The starting design is a nanobody that sits across a largely helical face of a threonine/serine exporter family protein from Corynebacterium, engaging it with all three CDRs.

Target sequence: MADNHVEFAQEANTALRFGMLLLSAGASSYRVIRAVKRCARSLGFDKADALVGFNTISCTFHHGEEFRTVSPRW

Starting nanobody: QVQLQESGGGLVQPGGSLRLSCTASESSLIFVTMGWYRQISGKERELVARIAFETGRTDYSDSVKGRFTITRDNTKNTVYLQMNSLKRGDTAVYYCNALAFEGRDLEDIWGQGTQVTVSS

The predicted pose of the binder on its target:
């Protein structure tokens, strides 16, 4: 069984970085979430969920039965 | 306005090869992915091949896997689709697509399409 976490780790970080770029640029939470979902789909994920907080974002990316939750800082 | 410039389509015999190219008109875009979709007459537009611009990860539809290869030239914001072992079923209009940031907006950008016809 191949470990798909390694193959998509860079893509998850890329989508998160784009979400943070939009958030720092003043985009609404709705636009940030929509953009992260569009980026994730294009990068090969089945779906993505994002939670936008005051100064942070948390994203969960799904591929098959696997998922990964990433955020820029704790 | 951003435009995608496609080239390389045409008429080819079964078993032949073609190479499509697509260049984005703006160098200031931040690309997420670029790729190729096709529309076979009477069917919905479908993914053919896609490449992630930062990582180089590629995706192919099952129908073209092993026959088509997508590559990129980051210095020119250009992607290429090498299409080998072409079949009559590959006849379609091929559209370049880019998902990119233009300023702060995420845009889904499409080319005008180029016809590929596989016929003997």
């Amino acid at each position: 069984m191949a470990d798909n976490h390694v193959e998509f780790a860079q893509e998850a970080n890329t989508a998160l970085r784009f979400g943070m770029l939009l958030l720092s640029a003043g985009a609404s939470s709705y636009r940030v979430i929509r953009a992260v979902k569009r980026c994730a789909r294009s990068l090969g994920f089945d779906k993505a969920d994002a939670l936008v907080g005051f100064n942070t974002i948390s994203c969960t990316f799904h591929h098959g039965e696997e998922f990964r939750t990433v955020s820029p800082r704790w | 306005q951003v435009q995608l410039q496609e080239s390389g389509g045409g008429l080819v015999q079964p078993g032949g090869s073609l190479r499509l190219s697509c260049t984005a008109s703006e160098s200031s875009l931040i690309f997420v992915t670029m790729g190729w979709y096709r529309q076979i007459s009477g069917k919905e537009r479908e993914l053919v091949a896609r490449i992630a611009f930062e990582t180089g990860r590629t995706d192919y539809s099952d129908s073209v896997k092993g026959r088509f290869t997508i590559t990129r030239d980051n210095t020119k914001n250009t992607v290429y689709l090498q299409m080998n072992s072409l079949k009559r079923g590959d006849t379609a209009v091929y559209y370049c697509n880019a998902l990119a940031f233009e300023g702060r907006d995420l845009e889904d950008i499409w080319g005008q399409g180029t016809q590929v016809t596989v016929s003997s």

Each chain is numbered sequentially, without an antibody numbering scheme. All structures are predictions, and the changes in binding are a computational model's assessment of them, not measurements.

At the centre, binder I30 and V32 in CDR1 and F101 in CDR3 gather around target F18. Binder T33 and R50 hydrogen-bond to target S42, while CDR2 residues E54, T55 and R57 meet the target stretch from E7 to R17. In CDR3, D105 pairs with target R31, and L106 lies against target A35, R38 and C39. Each candidate is built on and compared with the reference, the best design so far, which is initially this one.

L106E, in CDR3, gives a predicted loss. Leucine rests on target A35, R38 and C39 and hydrogen-bonds to R38 through its backbone, whereas the glutamate variant cannot be placed with confidence. Despite the target arginines nearby, this spot probably suits a nonpolar side chain better than a charge.

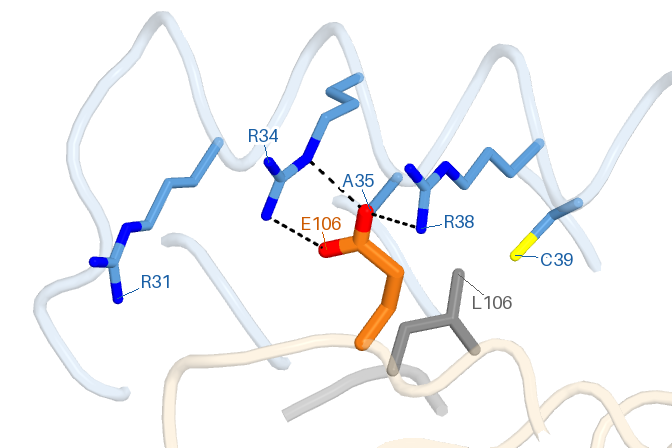
L106E with target R31, R34, A35, R38 and C39, showing the old side chain in gray, the new one in orange and target residues in blue. Only one of the repeated predictions is pictured each time, with dashes for its possible hydrogen bonds; some don't hold up in repeat predictions, and the text doesn't count them.

L106V yields a predicted gain and becomes the reference. Valine gives up target C39 but keeps the packing on A35 and R38 and the backbone hydrogen bond. Elsewhere, binder D105 gains a salt bridge to target R34, and binder E54 reaches target F18. A shorter side chain that is still nonpolar may let the loop settle more favorably.

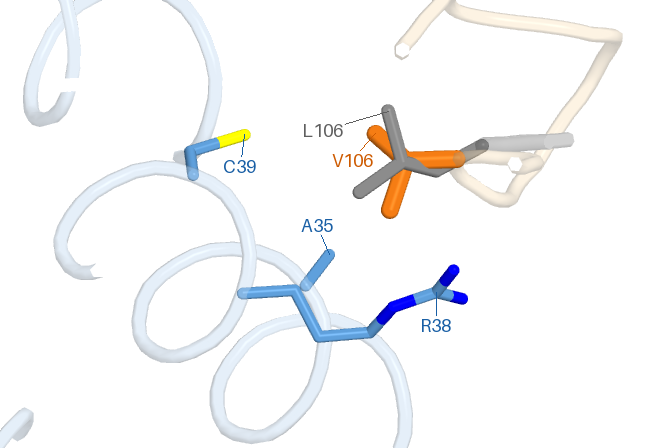
L106V beside target A35, R38 and C39.

R57G, in CDR2, brings a large predicted loss. Arginine forms a salt bridge with target E7 and lies along target F8 and E11; with glycine, no reliable binding arrangement emerges. Both its positive charge and its long side chain appear well matched to this acidic patch.

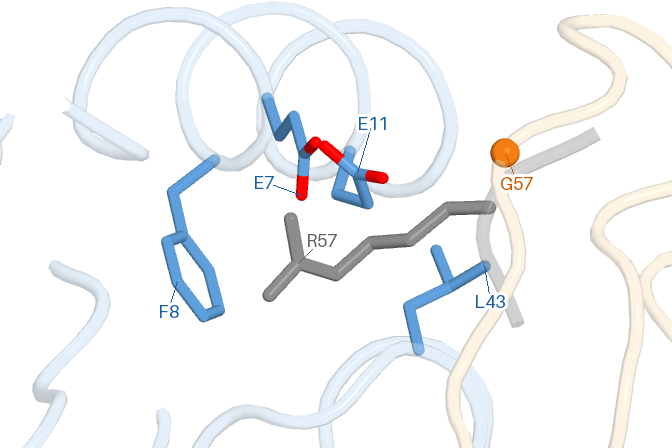
R57G with target E7, F8, E11 and L43.

I30L, in CDR1, leaves predicted binding about level, and the reference stands. Either isomer packs against target F18. Binder V106 trades target R38 packing for C39, while binder E54 and R104 slip off target F18 and A27 respectively, with little net effect.

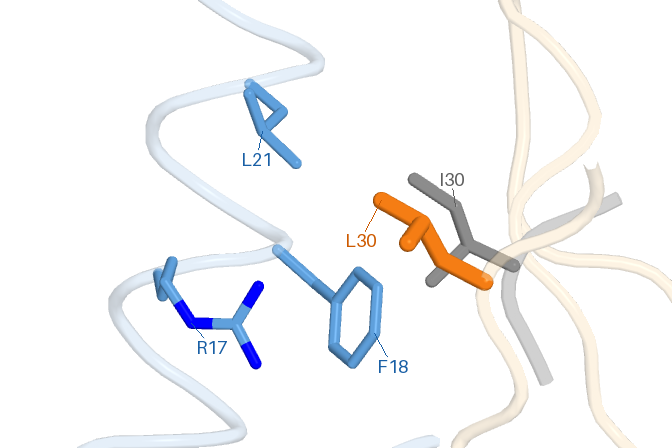
I30L near target R17, F18 and L21.

The CDR1 pair F31Y/V32A produces a predicted loss. Binder F31 has no stable target contact, and tyrosine only grazes target F18. Binder V32 spans target F18, C39 and L43, of which alanine retains just F18, and binder R104 also loses contacts with target A25 and A27. Poorer filling of the hydrophobic centre is a plausible cause, though this candidate cannot separate the mutations.

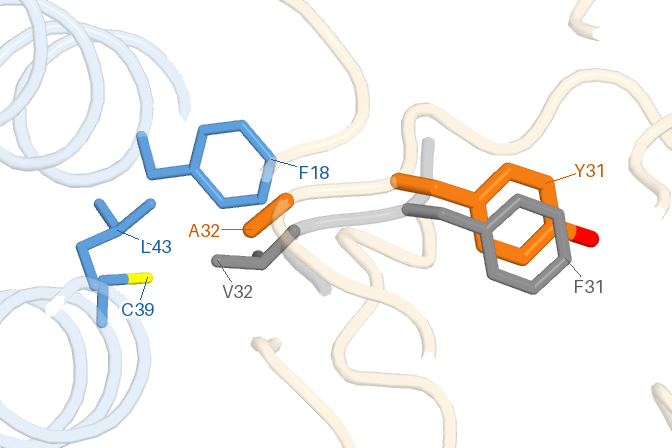
F31Y/V32A with target F18, C39 and L43.

F101M, in CDR3, gives a predicted gain and is carried forward. Phenylalanine touches target F18 and L22; methionine keeps both and adds L21. Its flexible chain probably follows this nonpolar helix surface better than a rigid ring does. Among the accompanying shifts, binder R104 gains packing on target A25 and binder E54 leaves target F18.

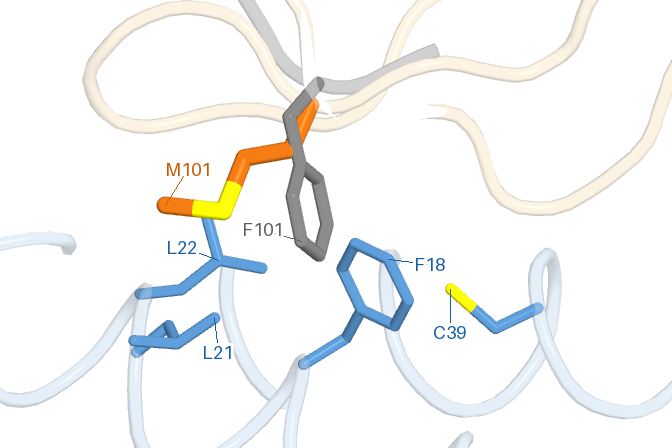
F101M against target F18, L21, L22 and C39.

F31Y alone makes no appreciable difference to predicted binding and is not kept. Phenylalanine only brushes target F18 in this reference, and tyrosine finds no lasting partner. This points to V32A as the likelier cause of the earlier pair's loss, although the reference has changed in between.

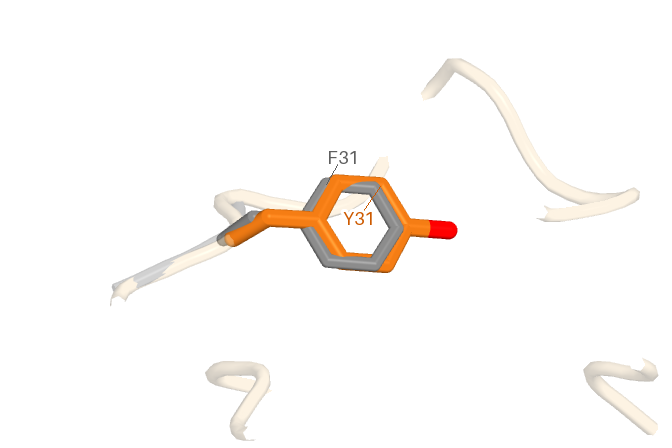
F31Y, with no target residue close enough to be drawn.

R104Q/D108N, both in CDR3, is predicted to be neutral, so the reference stays. Binder R104 lies over target A25, G26 and A27, while glutamine touches A27 and hydrogen-bonds to the A25 backbone. Asparagine loses the salt bridge from binder D108 to target R38, but binder D105 picks up that arginine, which may compensate.

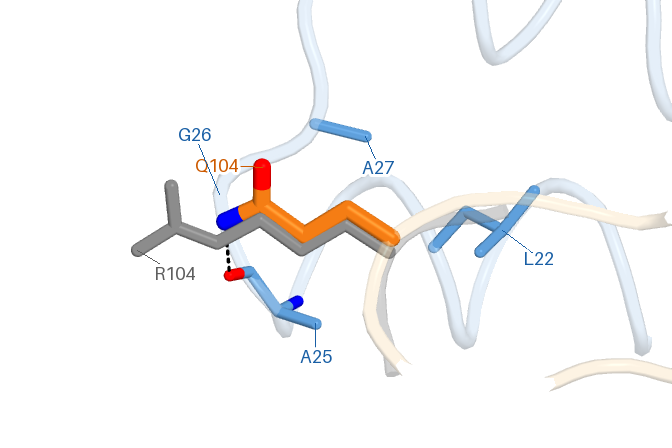
R104Q beside target L22, A25, G26 and A27.

With D108K, the result is a predicted loss. The salt bridge to target R38 disappears again, and lysine makes no steady contact in its place. Since asparagine is tolerated in the preceding pair, the cost may come from putting a positive charge near R38, or from the absence of a replacement bridge.

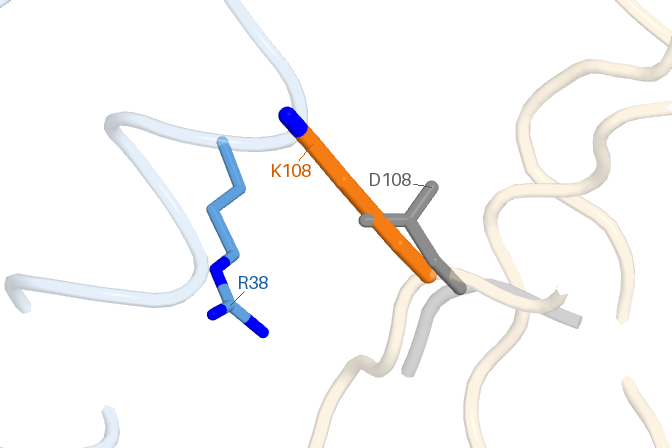
D108K with target R38.

I30L/F31V, in CDR1, earns a predicted gain, and both mutations enter the reference. Binder position 30 still rests on target F18 and position 31 still only skims it, so the contacts do not explain the result. I30L was neutral on an earlier reference, which suggests a role for the valine or the combination, but F31V is not tested alone.

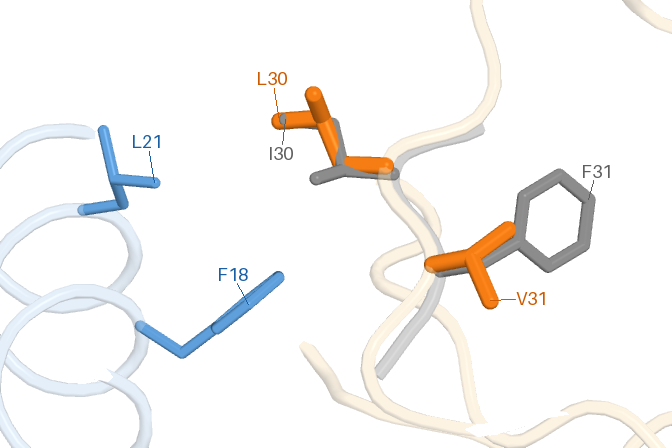
I30L/F31V near target F18 and L21.

A large predicted loss follows from R50G in CDR2. Arginine packs against target S42 and hydrogen-bonds to its backbone, and the glycine variant has no dependable modelled position on the target. Removing the side chain probably takes away an anchor near the end of this helix, and glycine may also loosen the binder locally.

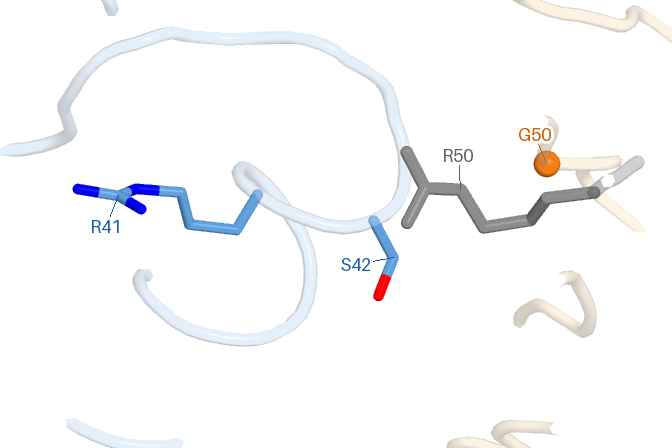
R50G beside target R41 and S42.

T33S/R57I, spanning CDR1 and CDR2, comes out as a predicted loss. Serine preserves the hydrogen bond to target S42 but, lacking threonine's methyl group, loses the packing on S42 and L43. Isoleucine touches target E7 and E11 without arginine's salt bridge or F8 contact, and binder T55 comes away from target Q10. Either mutation could be responsible.

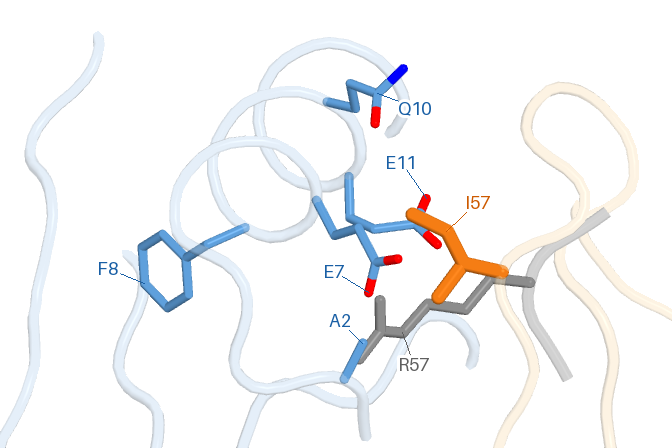
R57I with target E7, F8, Q10 and E11.

M101P leads to a predicted loss. Proline maintains contact with target F18 and L21 but misses L22, and binder R104 stops packing against target A25. Its short ring and constrained backbone may both hinder CDR3. Of the residues tried here, only methionine covers F18, L21 and L22 together.

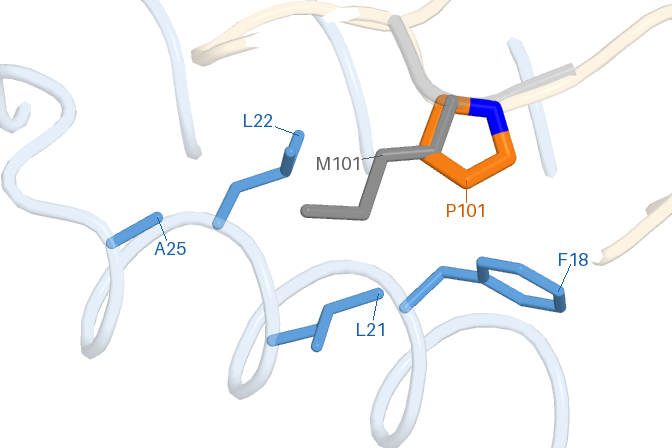
M101P against target F18, L21, L22 and A25.

For E54G/M101F, the predicted loss is large. In CDR2, glycine removes a hydrogen bond to target T14 and a salt bridge to target R17. In CDR3, the restored phenylalanine holds target L22 but not F18 or L21. Phenylalanine has already compared unfavorably with methionine, and losing the glutamate probably adds to the damage, but their shares are unresolved.

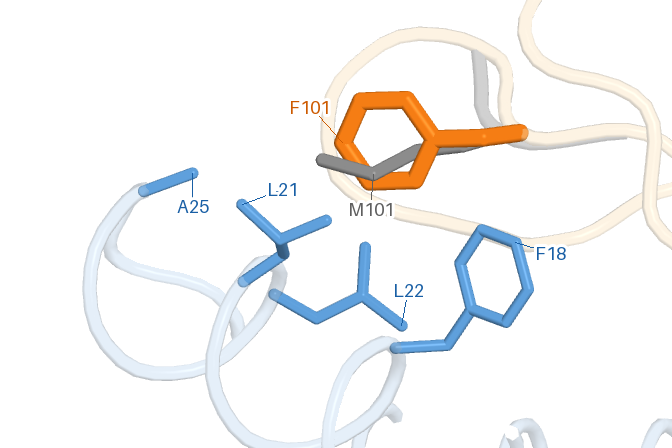
M101F with target F18, L21, L22 and A25.

V32I, in CDR1, registers a predicted loss. Isoleucine meets target F18, C39 and L43 just as valine does, so the contacts offer no explanation. Taken with the alanine-containing candidate, it suggests a space that fits valine closely, with little tolerance for more or less bulk.

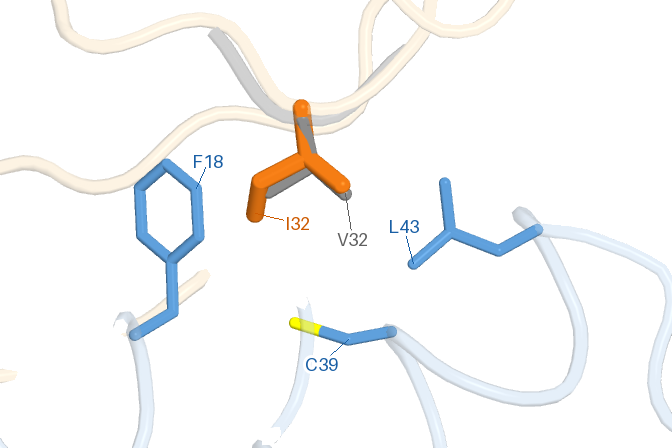
V32I among target F18, C39 and L43.

T33V/L99Y causes a large predicted loss. Valine resembles threonine in shape but lacks its hydroxyl, and it loses the hydrogen bond to target S42 along with the L43 contact. In CDR3, L99 sits only lightly against the target, whereas tyrosine presses on target F18, R38 and C39 and hydrogen-bonds to the A35 backbone. Binder V106 gains contacts too, but binder L30 loses target F18, binder V32 loses target C39, and binder D105 loses its bridge to target R34. The bulky ring may displace its neighbours, although its effect cannot be separated from that of the missing hydroxyl.

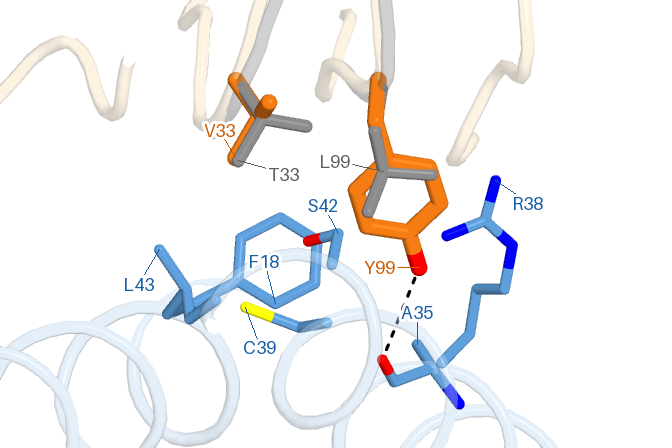
T33V/L99Y with target F18, A35, R38, C39, S42 and L43.

R104I leaves predicted binding essentially unchanged and is not adopted. Isoleucine forfeits arginine's hydrogen bond to the backbone of target A25, keeps the packing on A25 and A27, and adds target R31. This CDR3 position seems to need neither that bond nor a positive charge.

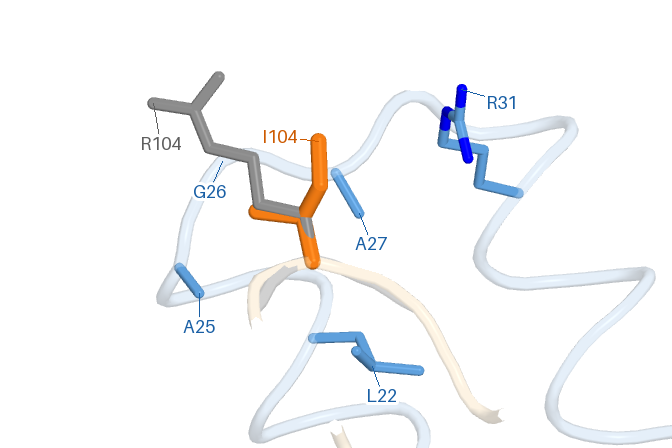
R104I near target A25, G26, A27 and R31.

R50E results in a predicted loss. Glutamate still hydrogen-bonds to target S42, but without arginine's packing or its bond to the backbone there. Binder T33 also loses target L43, and binder V106 loses its backbone hydrogen bond to target R38. Together with R50G, this suggests that arginine's particular reach and hydrogen-bond donors help seat the wider interface.

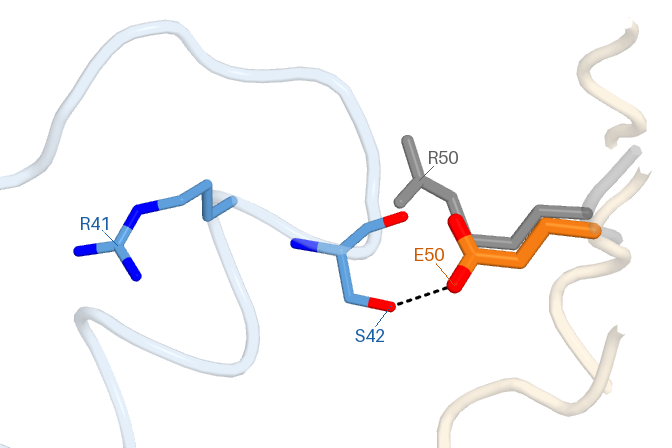
R50E beside target R41 and S42.

D59N/R104S shows neither a predicted gain nor a loss, and the reference is retained. In CDR2, D59 makes only glancing contact with target S42 and G44, and asparagine makes none that persists. Serine stays against target A25 and A27, exchanging the A25 backbone hydrogen bond for one to target R31. New contacts elsewhere, including a salt bridge from binder R57 to target E11, bring no net benefit.

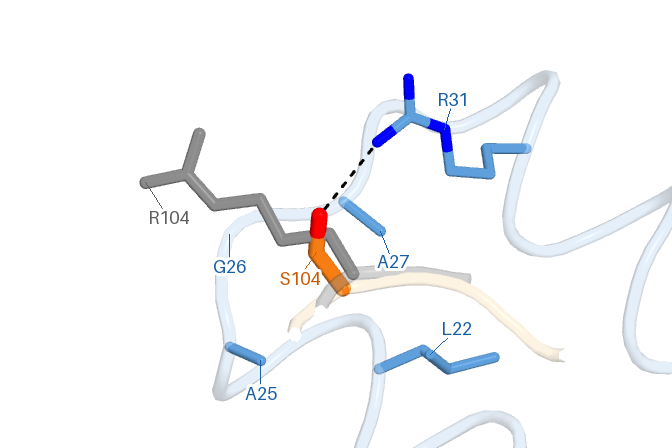
R104S near target A25, G26, A27 and R31.

The best design overall is I30L/F31V/F101M/L106V, which shows a large predicted gain over the start and has a confidently modelled interface.

Final nanobody: QVQLQESGGGLVQPGGSLRLSCTASESSLLVVTMGWYRQISGKERELVARIAFETGRTDYSDSVKGRFTITRDNTKNTVYLQMNSLKRGDTAVYYCNALAMEGRDVEDIWGQGTQVTVSS

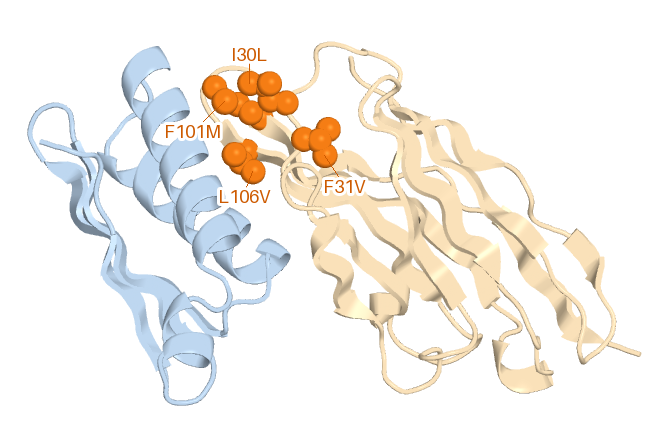
The final complex, with the target in pale blue, the binder in pale orange and side chains that differ from the start as orange spheres.

Against this target, the predictions favor nonpolar side chains of moderate size over the hydrophobic centre. On the binder, that means V32 against target F18, C39 and L43, flexible M101 along target F18, L21 and L22, compact V106 against target A35 and C39, and L30 together with V31 beside target F18. Fit appears to matter more than bulk or added contacts.

Around that centre, they favor keeping the polar partners: binder R50 and T33 at target S42, binder R57 at target E7, and probably binder E54 at target T14 and R17, though T33 and E54 are changed only in pairs. Acidic CDR3 residues suit target R31, R34 and R38, with the case for binder D105 resting on its contacts alone. Binder position 104 accepts varied side chains without improving. The predictions argue against glycine at binder positions 50 or 57, glutamate at 50 or 106, lysine at 108, proline or a return to phenylalanine at 101, resizing V32, and combining a bulky tyrosine at 99 with loss of the hydroxyl at 33.